# Designing a nanobody against a putative bacterial restriction endonuclease domain

The target is a putative restriction endonuclease domain-containing protein from bacteria.

Target sequence: MAYFDVAPDLVVEVLSPDDRAVDLNQKLREYFEIGVHLVWVADPEARVVSAYRSLTDIREFDASATLPGDDVLPGFEVAVGSLFEE

Starting nanobody, numbered sequentially along the chain: QVQLVESGGGLAQAGGSLRLSCAASGRTLGILLMAWFRQPPGKEREFVAAGIWLSDTTYYADSVKGRFTISRDNAKNTVYLQMNSLKPEDTAVYYCAASNAFGYSNPRYYGYWGQGTQVTVSS

All structures and binding effects described here are computer predictions, not laboratory measurements.

## The target's N-terminal stretch

What happens if the binder changes G to I at position 30, N to F at 106 and Y to R at 109? The modelled interaction gets weaker, so the starting design remains the parent, the best design so far. In the parent's CDR3 loop, N106 hydrogen-bonds to the backbone of target Y3, and Y109 rests against target F4 and P8. Phenylalanine cannot make that side-chain bond, and arginine may suit the nonpolar contacts less well, but the variant has no reliable placement to confirm either idea.

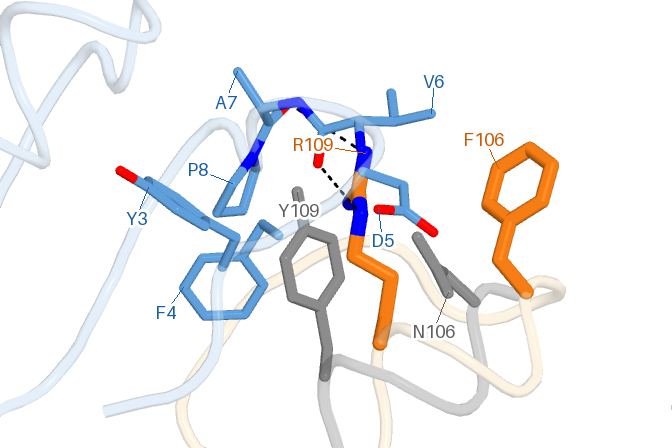
Y to R at 109 and N to F at 106 near target Y3, F4 and P8, with old side chains gray, new ones orange and target residues blue. Dashes in these pictures mark polar contacts in a single prediction; a bond that most other predictions lack is treated as absent in the text.

How does the binder fare with I to Y at position 52 and R to F at 108? Again the modelled interaction weakens, and the parent stays. Binder I52 in CDR2 grazes target L73, while R108 lies against target F4. Both replacements bring in rigid rings that may fit poorly, though the position of the variant is too uncertain to tell.

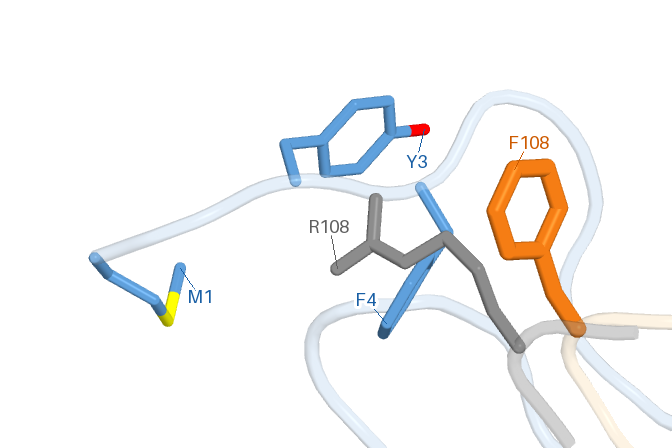
R to F at 108, beside target M1, Y3 and F4.

## CDR2 and the surface around target F76

What comes of L to W at position 54, S to Y at 105 and Y to S at 109? The modelled interaction is essentially unchanged, and the parent is retained. Binder L54 contacts target F76, whereas the larger tryptophan reaches W40, V78 and L83. Binder S109 only brushes target A2 and F4, giving up the tyrosine's contact with P8, and neither residue at 105 touches the target consistently. A gain at 54 may offset a loss at 109.

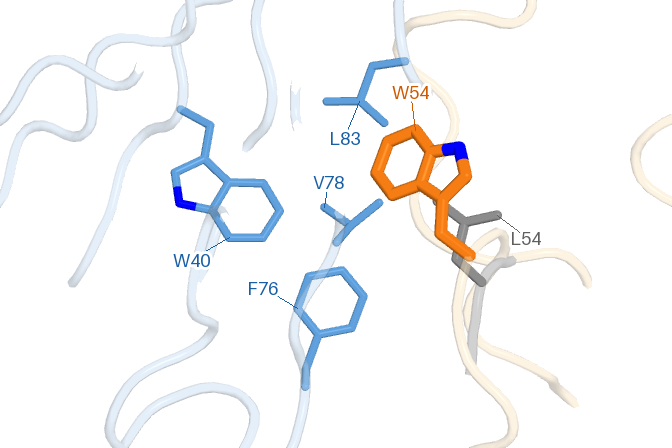
L to W at 54, among target W40, F76, V78 and L83.

What about S to G at position 55 with P to E at 107? This pair strengthens the modelled interaction and gives a new parent. The contacts do not explain why: binder G55 touches target F76 less than the serine does, and position 107 has no lasting contact before or after. Glycine and the removal of a proline both free the backbone, which might help the loops settle.

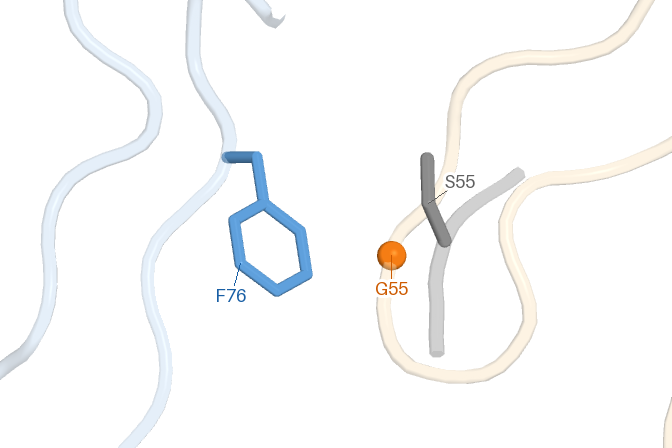
S to G at 55, next to target F76.

## Along the target strand from L10 to V14

What follows from F to N at position 102 and S to G at 105? The modelled interaction becomes much stronger, and both changes are carried forward. Binder N102 keeps the backbone hydrogen bond to target L10, but trades the phenylalanine's contact with L73 for a hydrogen bond to D9. G105 lightly touches target F4. Elsewhere, binder L32 gains contact with target V12, A101 with V11, and N106 with F4. This suggests a closer overall fit, for which either change could be responsible.

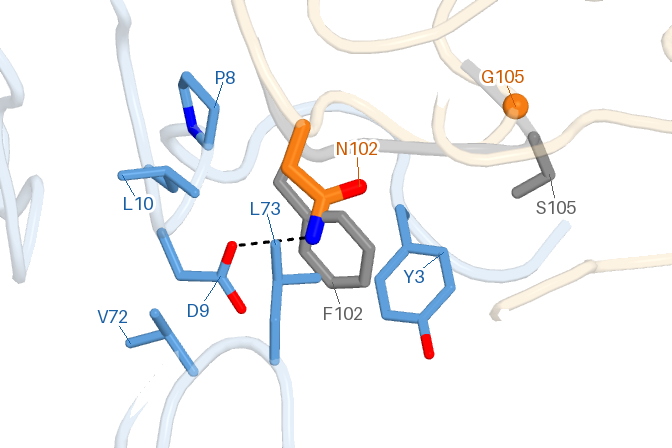
F to N at 102 and S to G at 105, with target Y3, P8, D9, L10 and L73.

Where do L to F at position 32, G to R at 103 and Y to F at 109 lead? They lead to a far weaker modelled interaction and are dropped. In the parent, binder L32 in CDR1 sits on target L10 and V12, while G103 skims P8 and Y109 leans on it. Larger side chains at 32 and 103 could crowd the strand, but no dependable complex emerges to show it.

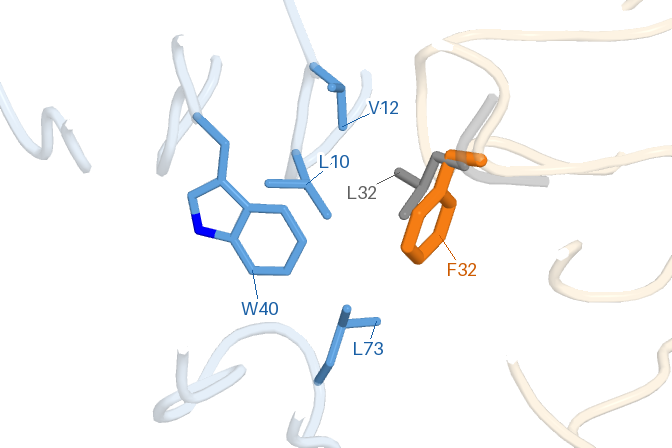
L to F at 32, near target L10, V12, W40 and L73.

What is the effect of G to L at position 30, Y to R at 104 and Y to W at 109? The modelled interaction grows stronger, making this variant the parent. Binder L30 presses against target V14, which the glycine only grazes. R104 exchanges the tyrosine's contact with target Y3 for a salt bridge to the negatively charged D9. W109 keeps target P8 and extends its larger ring to I34, although binder N106 loses F4. Each new side chain suits its partner chemically, so the credit cannot be assigned to just one.

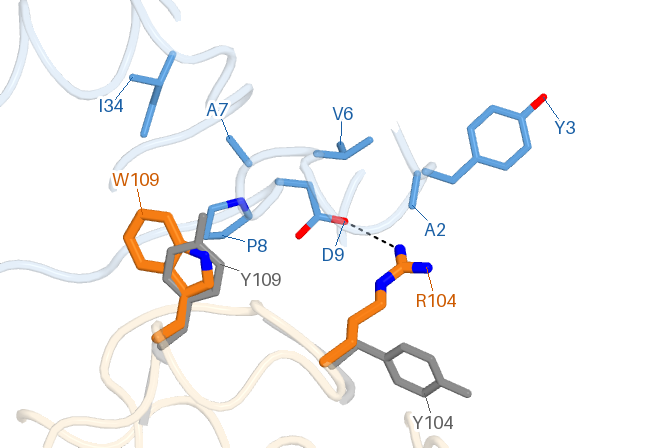
Y to W at 109 and Y to R at 104, with target Y3, P8, D9 and I34.

Suppose the changes are L to F at position 29, G to V at 55 and W to M at 109: what then? The modelled interaction weakens sharply, and the parent stands. Binder L29 in CDR1 nestles against target V14, L83 and F84, while W109 spans P8 and I34 and G55 skims F76. All the replacements are hydrophobic, yet the variant cannot be placed with confidence, hinting that shape matters too.

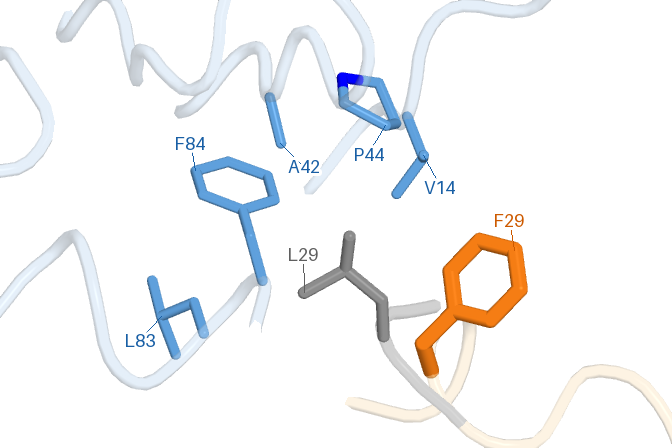
L to F at 29, facing target V14, P44, L83 and F84.

How do L to V at position 30, L to M at 32 and N to T at 100 turn out? The modelled interaction is much weaker, and none is kept. The parent's leucines cover target L10, V12 and V14, and its N100 hydrogen-bonds to the backbone of V12 through both main chain and side chain. Shorter valine and threonine may not reach their partners, though the binding geometry is too uncertain to check.

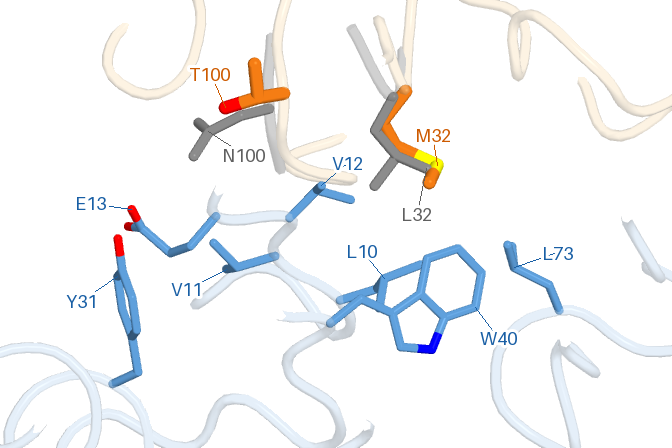
L to M at 32 and N to T at 100, along target L10, V11, V12 and E13.

What if the binder takes N to Y at position 102, R to Y at 104 and W to Y at 109? A large drop in the modelled interaction rules this variant out. The changes remove both binder side chains that engage target D9, along with the ring that reaches I34, and no convincing complex is predicted. Earlier parents have tyrosine at 104 and 109, so it is not inherently incompatible there.

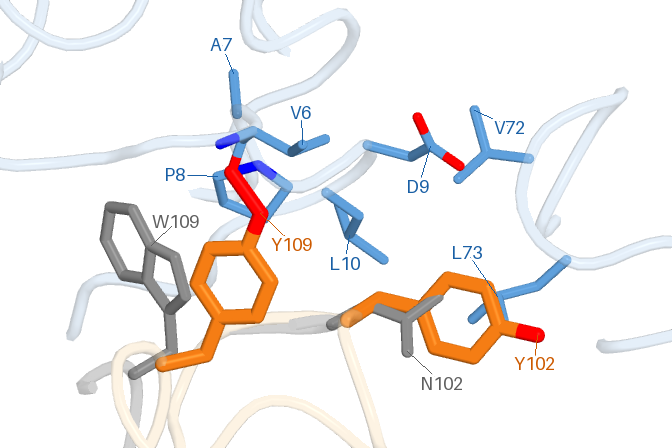
N to Y at 102 and W to Y at 109, around target P8, D9 and L10.

What results from L to R at position 30, L to S at 32 and N to L at 106? The result is a much weaker modelled interaction, leaving the parent in place. Binder N106 has no steady partner in the parent, but the leucines cover target L10, V12 and V14. Charged arginine and small, polar serine are plausibly poor matches for that greasy surface, although the variant's placement is unresolved.

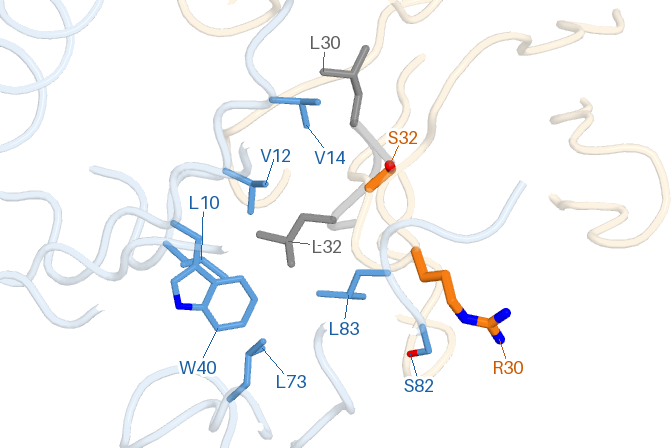
L to S at 32 and L to R at 30, near target L10, V12 and V14.

## CDR1 and the helix at target L83 and F84

How does the design respond to L to Y at position 29 and R to I at 104? Its modelled interaction gets far weaker, so both are discarded. Binder Y29 still meets target V14 but loses L83 and F84, and uncharged I104 gives up the salt bridge to D9 without finding another partner. A new contact between binder W109 and target Y31 apparently does not compensate.

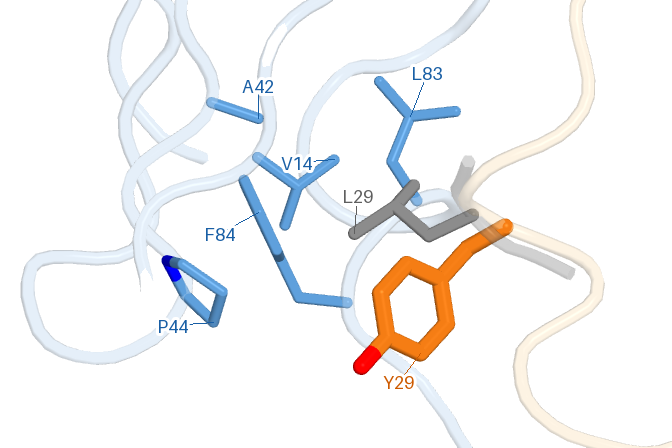
L to Y at 29, beside target V14, L83 and F84.

And with L to E at position 29 and T to S at 57? Here too the modelled interaction falls steeply, and the parent is kept. Like the tyrosine, binder E29 retains target V14 but loses L83 and F84. Position 57 just brushes target L73 either way, while binder I52 loses F76. Placing a charge against a hydrophobic patch is the likelier cause, though it is not tested alone.

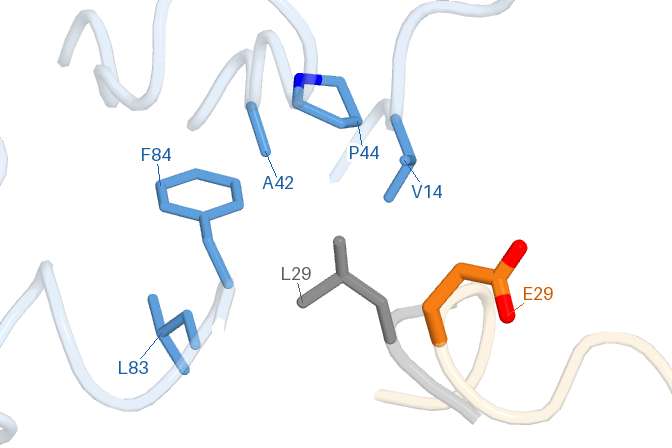
L to E at 29, near target V14, L83 and F84.

## CDR3 around target P8 to V11

What do R to D at position 27 and A to V at 101 bring? They greatly weaken the modelled interaction and are set aside. In the parent, binder R27 only skims target V14 and L15, while A101 tucks against P8 and V11. Valine might crowd that spot, or the reversed charge might disfavor this acidic target; without a trustworthy placement, both remain possible.

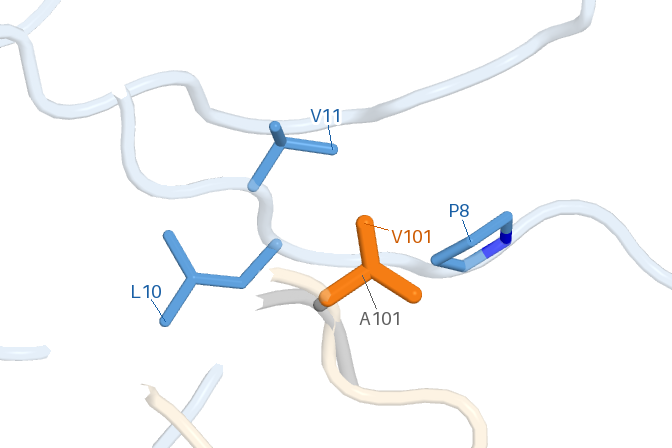
A to V at 101, against target P8, L10 and V11.

What is the outcome of G to P at position 55 and W to E at 109? The modelled interaction is far weaker than the parent's, so neither survives. Proline restricts the binder's backbone near target F76, and glutamate puts a charge where tryptophan covers nonpolar P8 and I34. Either could explain why no clear binding arrangement appears.

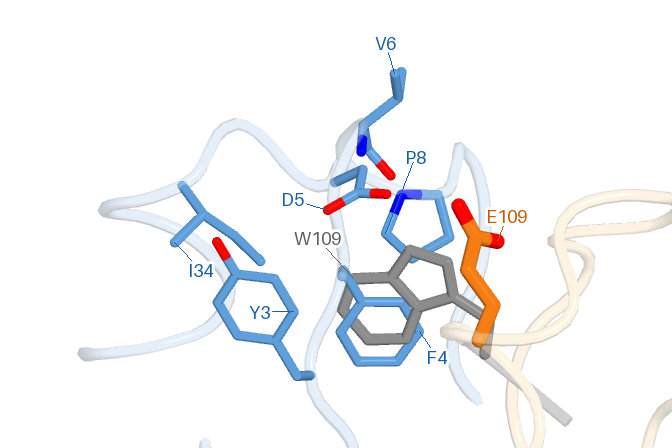
W to E at 109, with target F4, D5, P8 and I34.

How does the binder do with G to S at position 55 and N to F at 102? Much of the modelled interaction's strength is lost, and the parent stays. Both changes restore starting residues, yet this combination has no secure placement. Phenylalanine cannot supply the side-chain hydrogen bond to target D9, and it may fit less well now that neighboring binder residues have changed.

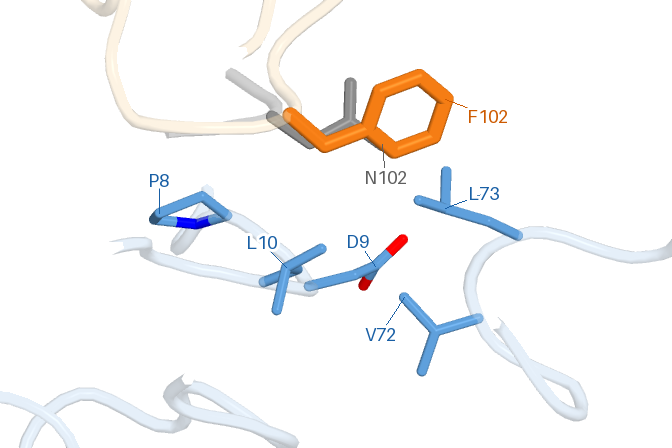
N to F at 102, near target D9, L10 and L73.

What happens with I to W at position 52 and N to Y at 102? The modelled interaction weakens greatly, and the variant is not adopted. The parent's I52 lies against target L73 and F76, and its N102 bonds with D9 and L10. Bulky rings may overfill these sites, but the predicted complex is too uncertain to show how.

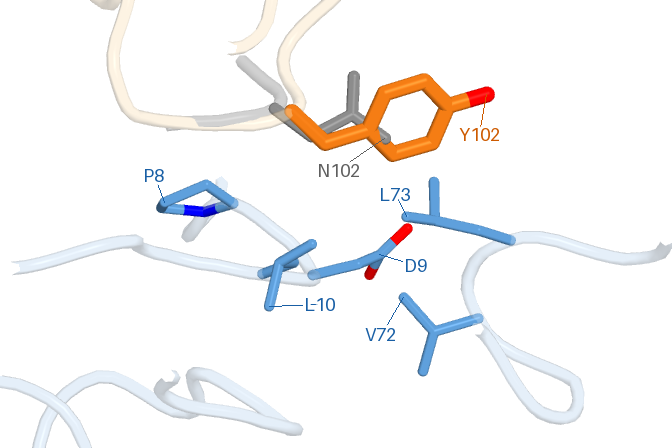
N to Y at 102, beside target P8, D9, L10 and L73.

What of G to S at position 55 with A to I at 101? The modelled interaction comes out much weaker, and the parent is unchanged. Binder I101 contacts target P8 and V11 just as alanine does, but S55 has no consistent contact and I52 loses target F76. Extra bulk at 101 may shift the binder, or serine may reshape CDR2.

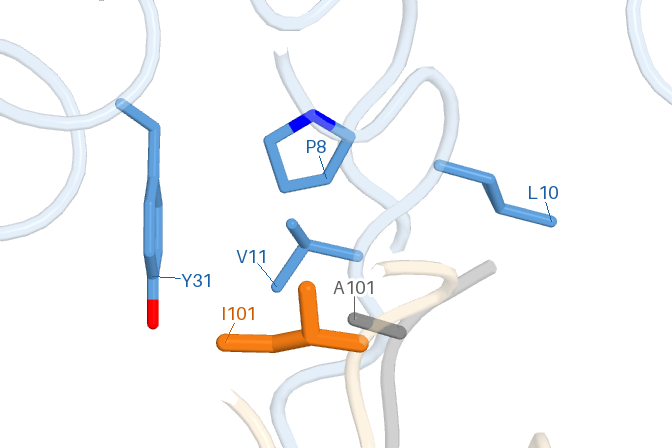
A to I at 101, with target P8, L10, V11 and Y31.

## What the target wants from a binder

The best design carries L30, G55, N102, R104, G105, E107 and W109 in place of the starting residues. Its modelled interaction is far stronger than the starting design's, and its interface is predicted with confidence.

Final sequence: QVQLVESGGGLAQAGGSLRLSCAASGRTLLILLMAWFRQPPGKEREFVAAGIWLGDTTYYADSVKGRFTISRDNAKNTVYLQMNSLKPEDTAVYYCAASNANGRGNERWYGYWGQGTQVTVSS

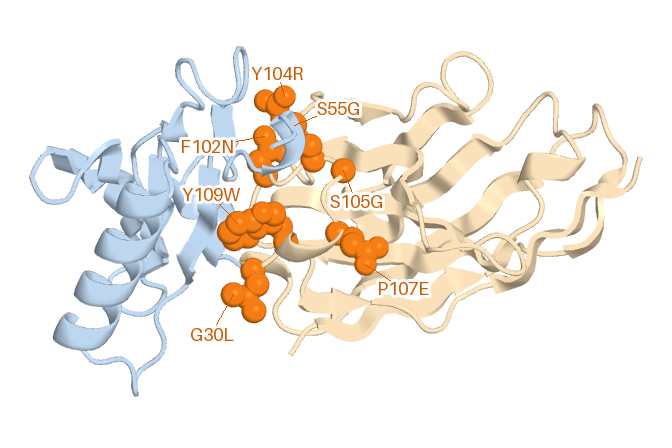
The whole final complex, with the target pale blue, the binder pale orange and side chains that differ from the start as orange spheres.

The predictions favor a CDR3 that runs along the target's strand, with binder N100 and N102 hydrogen-bonding to the backbones of target V12 and L10. Target D9 is best served by a compact hydrogen-bond donor at binder position 102 and a positive charge at 104. A small alanine at 101 fits against target P8 and V11, and a broad tryptophan at 109 covers P8 and I34.

Around this core, the predictions favor aliphatic side chains: binder L29 against target V14, L83 and F84, L30 against V14, L32 against L10 and V12, I52 against L73 and F76, and L54 against F76. Glycine at 55 and 105 and glutamate at 107 accompany gains, though their roles are unclear.

The predictions disfavor charges on the hydrophobic patches, aromatic rings at binder positions 29, 32, 52 and 102, extra bulk at 101, and giving up the partners of target D9. Because every variant combines changes, these are patterns across designs rather than isolated effects of single residues.